Designing a minibinder for Pseudomonas immunity protein 21

The site on immunity protein 21, from a Pseudomonas polymorphic toxin system, mixes acidic loops, a glycine-rich stretch of backbone and a few nonpolar side chains. Polar groups lose water when covered, so a binder must offer them new partners while fitting the surface between them.

Target sequence: MSRFKISPWLSSSGGPLVVIGDGLAGMWRGLDGDPSDYHRACQIDDYAGRLEGVDGDILVLGDEPLDTAIATADDALLIIRWICAPSEAEVLAQLERLELGSLTPIERLSIDWSSDALVLFDGVDWFDPQACLRLQLLSPHSEVSTFRYQPTPDTALLIHQIVPRQRAHPVLRSAGAQG

Starting binder, 94 residues: MDDPASMTAETFSSRRELRRFMRELHEELLVLLRAARRGSMSRETARELIERYKAQIRVARQALRASSDFGSSQEDQIDRLEAIEAEIRDLLSE

The binder meets the target through its helices 1 and 3. Each variant carries one binder mutation and is compared with the parent, the best design so far. All structures and binding effects here come from calculation, not experiment.

1. Q: Binder R80, on helix 3, rests against target G14. What does R80K do?
A: It is predicted to destabilize the complex, so the parent stays. K80 touches target S13 and hydrogen-bonds to the S12 backbone, while binder H26 and L30 gain contacts. However, binder Q77 loses its packing and backbone hydrogen bond with target G14. That looser hold on the glycine loop may outweigh the gains.

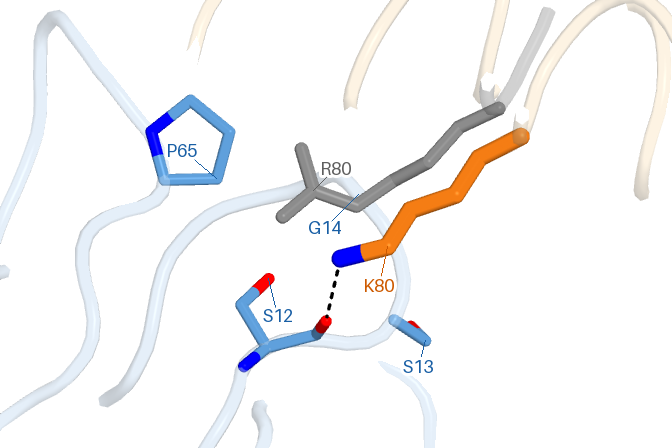
R80K near target S12, S13 and G14, with the old side chain gray, the new one orange and target residues blue. Each close-up shows one of several predicted models, with close polar atoms joined by dashes; the discussion ignores those that don't recur across predictions.

2. Q: Binder R16, on helix 1, forms a salt bridge with target D46 and a hydrogen bond to the D45 backbone. How does R16E fare?
A: It is predicted to destabilize the complex greatly and is dropped. The binder cannot be placed reliably, so new contacts are unknown. Putting a negative charge beside these aspartates probably turns attraction into repulsion.

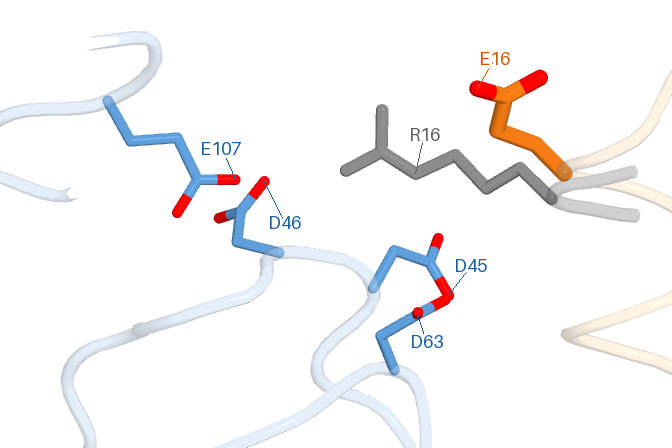
R16E with target D45, D46, D63 and E107.

3. Q: What happens when R16D puts a shorter acid in place of that arginine, the partner of target D45 and D46?
A: A large destabilization is predicted, again without a trustworthy binding arrangement, and R16 stays. Both acids fare badly, which suggests that charge matters more than their length.

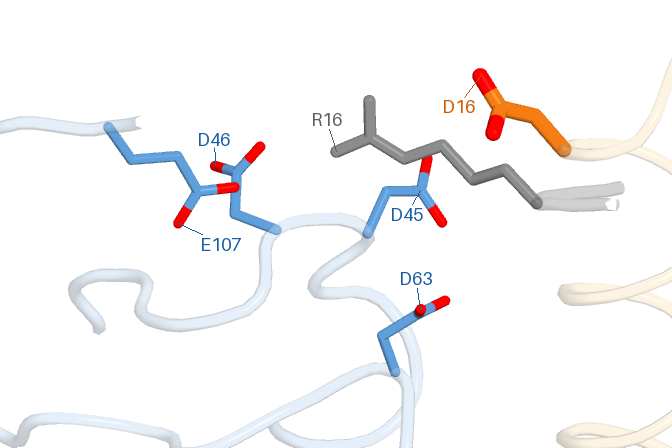
R16D with target D45, D46, D63 and E107.

4. Q: Binder R23, on helix 1, touches target C42, hydrogen-bonds to the backbone of C42, I44 and D63, and pairs with D45. What follows from R23L?
A: The mutation is predicted to destabilize the complex severely and is discarded. L23 retains only the C42 contact, and binder R20, E27 and R80 lose packing too. Leucine's side chain donates no hydrogen bonds, so the target's backbone carbonyls are probably left unsatisfied.

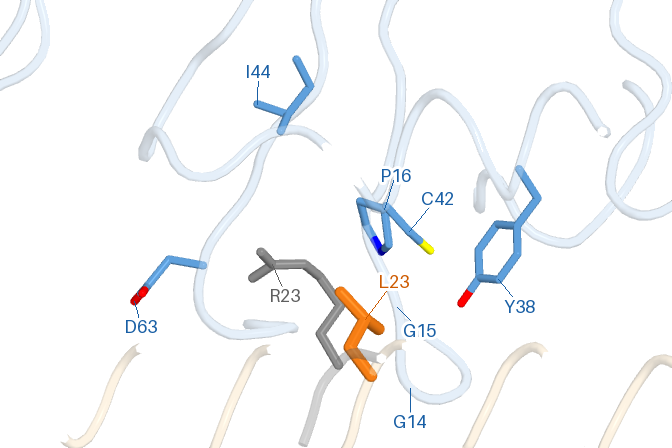
R23L with target residues including P16, C42, I44 and D63.

5. Q: Binder R19, on helix 1, lies against target D63 and E64 and forms a salt bridge with D63. What is the effect of R19W?
A: It is predicted to stabilize the complex, and this variant becomes the parent. W19 lies against target E64 and P65, while binder R15 gains salt bridges to D63 and E64. The broad indole ring likely suits the proline's nonpolar surface, with R15 taking over the charge pairing.

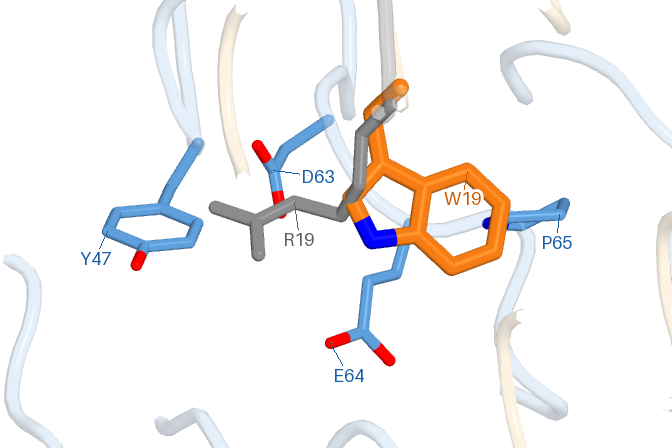
R19W with target Y47, D63, E64 and P65.

6. Q: Binder R34, on helix 1, touches target L31 and pairs with D32. How does R34K compare?
A: Predicted stability is about the same, so the parent stays. K34 keeps the D32 salt bridge but loses L31, and binder R15 gains packing against target E64. The arginine's contact with L31 seems dispensable.

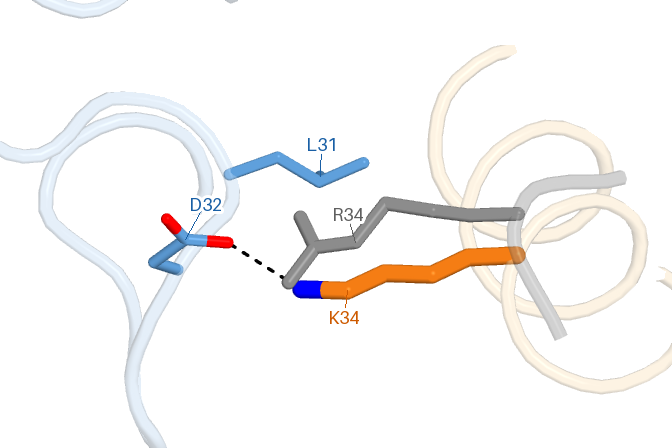
R34K with target L31 and D32.

7. Q: Binder E27, on helix 1, sits against target Y38, H39 and C42 and hydrogen-bonds to H39. What does E27F do?
A: It is predicted to leave stability essentially unchanged and is not kept. F27 contacts target L31, Y38 and H39, while binder E24 picks up a hydrogen bond to H39. Ring packing and the replacement bond may simply balance what is lost.

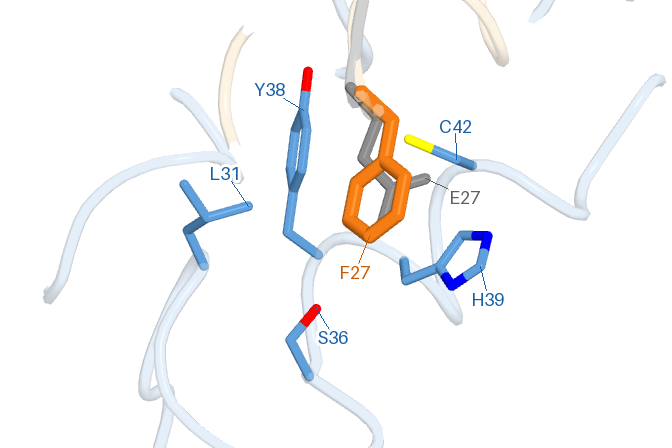
E27F with target L31, Y38, H39 and C42.

8. Q: Binder R34 still touches target L31 and pairs with D32. What happens with the uncharged substitution R34Q?
A: The complex is predicted to be about as stable, and R34 remains. Q34 hydrogen-bonds to target D32, binder R38 forms a salt bridge with that aspartate, and binder R15 gains packing against target E64. The neighboring arginine plausibly covers for the missing charge.

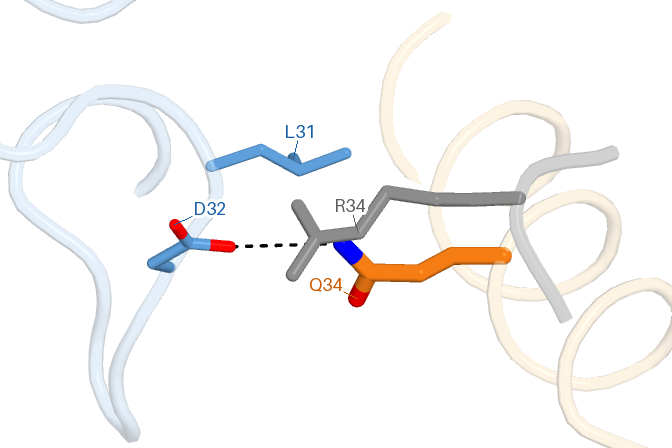
R34Q with target L31 and D32.

9. Q: In this parent, binder R23 touches target P16 and C42, pairs with D45, and bonds to the C42, I44 and D63 backbone. How does R23Q fare?
A: It is predicted to destabilize the complex sharply and is set aside. Q23 only touches target C42. Binder R15 and R16 lose salt bridges to target D63 and E107, and binder R80 loses target G14. Taken with R23L, this suggests that the position needs arginine's reach, charge and hydrogen-bond donors, and that polarity alone is insufficient.

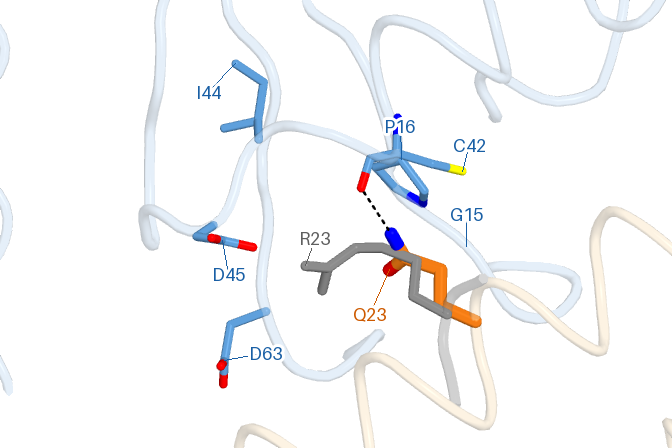
R23Q with target residues including C42, I44, D45 and D63.

10. Q: Binder H26, on helix 1, touches target G14 and hydrogen-bonds to the S13 backbone. What comes of H26S?
A: Little change in stability is predicted, so H26 stays. S26 still touches G14 but lacks the bond. Binder R80 gains a hydrogen bond to the target P65 backbone and binder R15 gains packing, while binder R16 loses target E107. These shifts may roughly cancel.

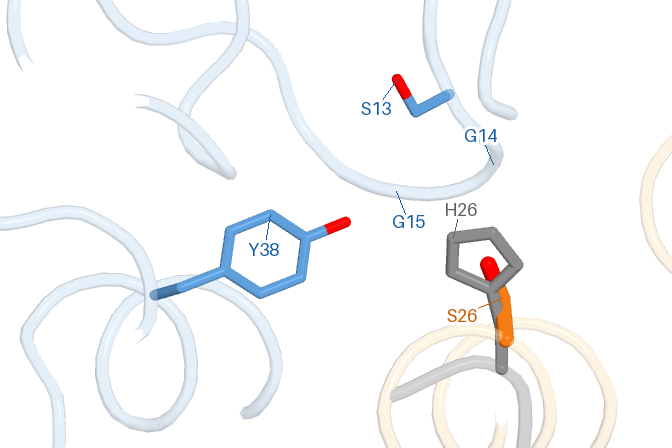
H26S with target S13, G14, G15 and Y38.

11. Q: Binder R20, on helix 1, lies against target D45 and forms a salt bridge with it. What does R20F do?
A: A large destabilization of the complex is predicted, and the parent stands. F20 still touches D45 but cannot balance its charge. Binder R15 and R23 lose their bonds to target D63, although binder Q74 gains one to target E64. Covering a carboxylate with a nonpolar ring is probably costly and may unsettle the nearby network.

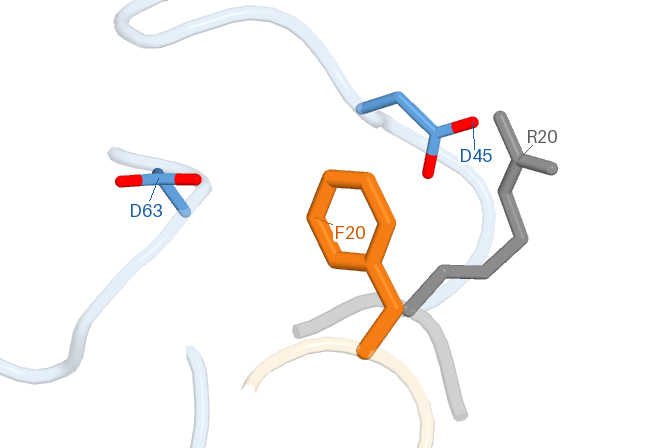
R20F with target D45 and D63.

12. Q: Binder E27 contacts target Y38, H39 and C42, with a hydrogen bond to H39. How does E27V compare?
A: The predicted effect is roughly neutral, and E27 is retained. V27 touches the same residues without the hydrogen bond, and binder H26 gains contact with target Y38. As with phenylalanine, covering this surface seems to serve as well as the acid does.

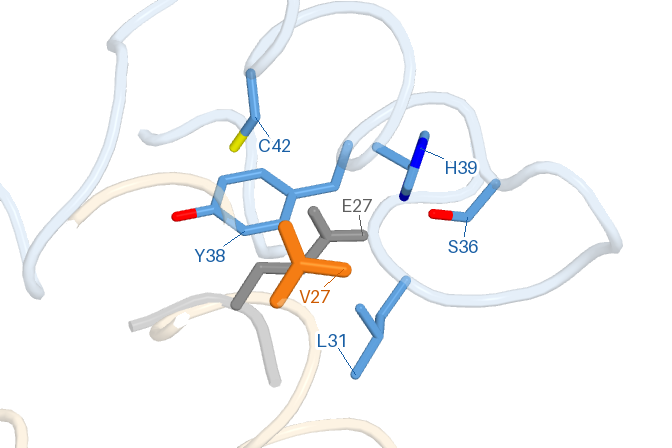
E27V with target L31, Y38, H39 and C42.

13. Q: Binder S73, on helix 3, only grazes target E64 in this parent. What is the effect of S73P?
A: Stability is predicted to hold about level, and the mutation is not adopted. P73 has no lasting target contact. Binder W19 gains contact with target D63, and binder R20 hydrogen-bonds to target Q43. Proline can disrupt helices, but this peripheral position apparently tolerates it.

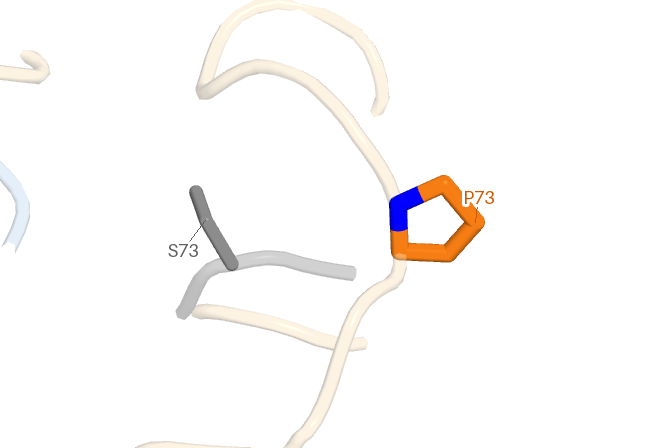
S73P, with the old binder laid onto the new pose and no target residue close enough to draw.

14. Q: Binder L30, on helix 1, rests against target L31. What happens with L30E?
A: The mutation is predicted to stabilize the complex and joins R19W in the new parent. E30 touches target V124, and binder R20 gains packing and hydrogen bonds with target Q43. Binder R34 loses its salt bridge to target D32, and binder R80 loses target G14. The helix may settle differently, but the contacts do not fully explain the gain: S73P also brings the Q43 bonds, without benefit.

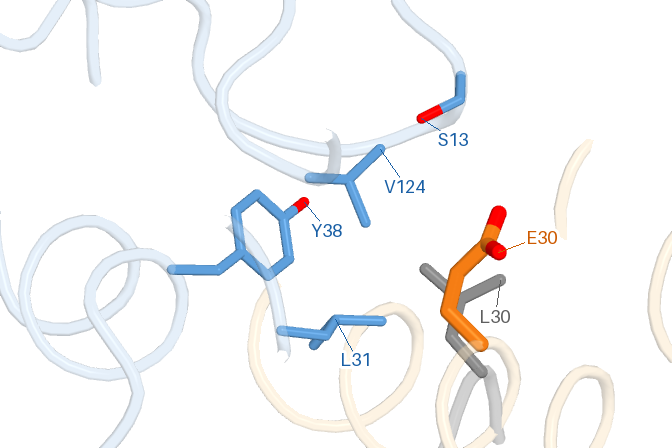
L30E with target S13, L31, Y38 and V124.

15. Q: Binder S72, on helix 3, makes only glancing contact with target C84. What does S72E do?
A: No appreciable change in stability is predicted, so the parent stays. E72 makes no persistent target contact, probably because it lies at the edge of the interface.

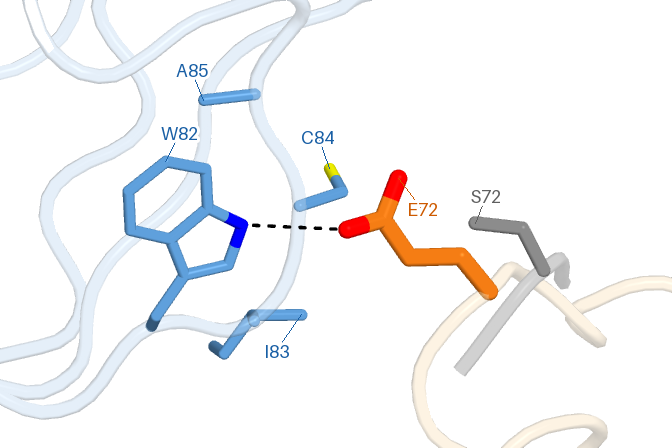
S72E with target W82, I83, C84 and A85.

16. Q: With E30 in place, binder R34 touches target L31 and pairs with D125. How does R34Q fare in this setting?
A: It is predicted neither to stabilize nor to destabilize the complex appreciably, and R34 stays. Q34 hydrogen-bonds to target D32, which binder R38 also engages. Binder E30 and Q74 gain contacts while binder E24, V31 and S73 lose some. This edge of the site appears to allow several comparable arrangements.

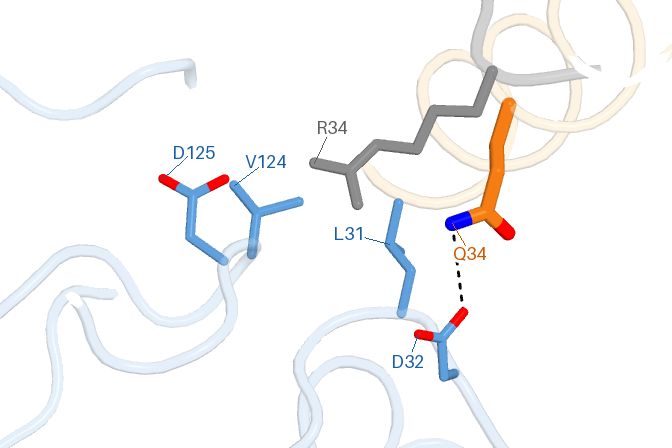
R34Q with target L31, D32, V124 and D125.

The best design overall carries R19W and L30E. It is predicted to form a much more stable complex than the starting binder, with a confidently modelled interface.

Final binder: MDDPASMTAETFSSRRELWRFMRELHEELEVLLRAARRGSMSRETARELIERYKAQIRVARQALRASSDFGSSQEDQIDRLEAIEAEIRDLLSE

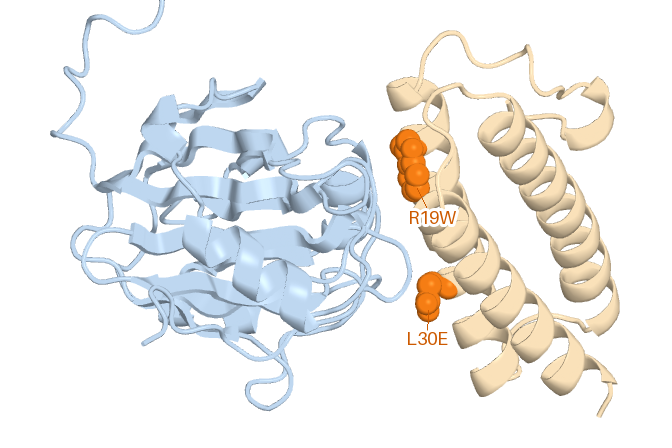
The final complex, with the target pale blue, the binder pale orange and the side chains that differ from the start as orange spheres.

For this target, the predictions favor an arginine-rich face on binder helix 1. Binder R23 reaches the backbone of target C42, I44 and D63 and shares target D45 with binder R20, while binder R16 pairs with target D46 and E107. Beside these, the models favor tryptophan at binder position 19, against target E64 and P65, with binder R15 supplying the local positive charge. They prefer glutamate to leucine at binder position 30, near target V124, and arginine to lysine at 80, where Q77 holds the target's glycine loop alongside it.

Binder positions 26, 27, 34, 72 and 73 tolerate the substitutions tried, without predicted gain. The changes to avoid, on these predictions, are acids at 16, a nonpolar ring at 20, and shorter, uncharged side chains at 23.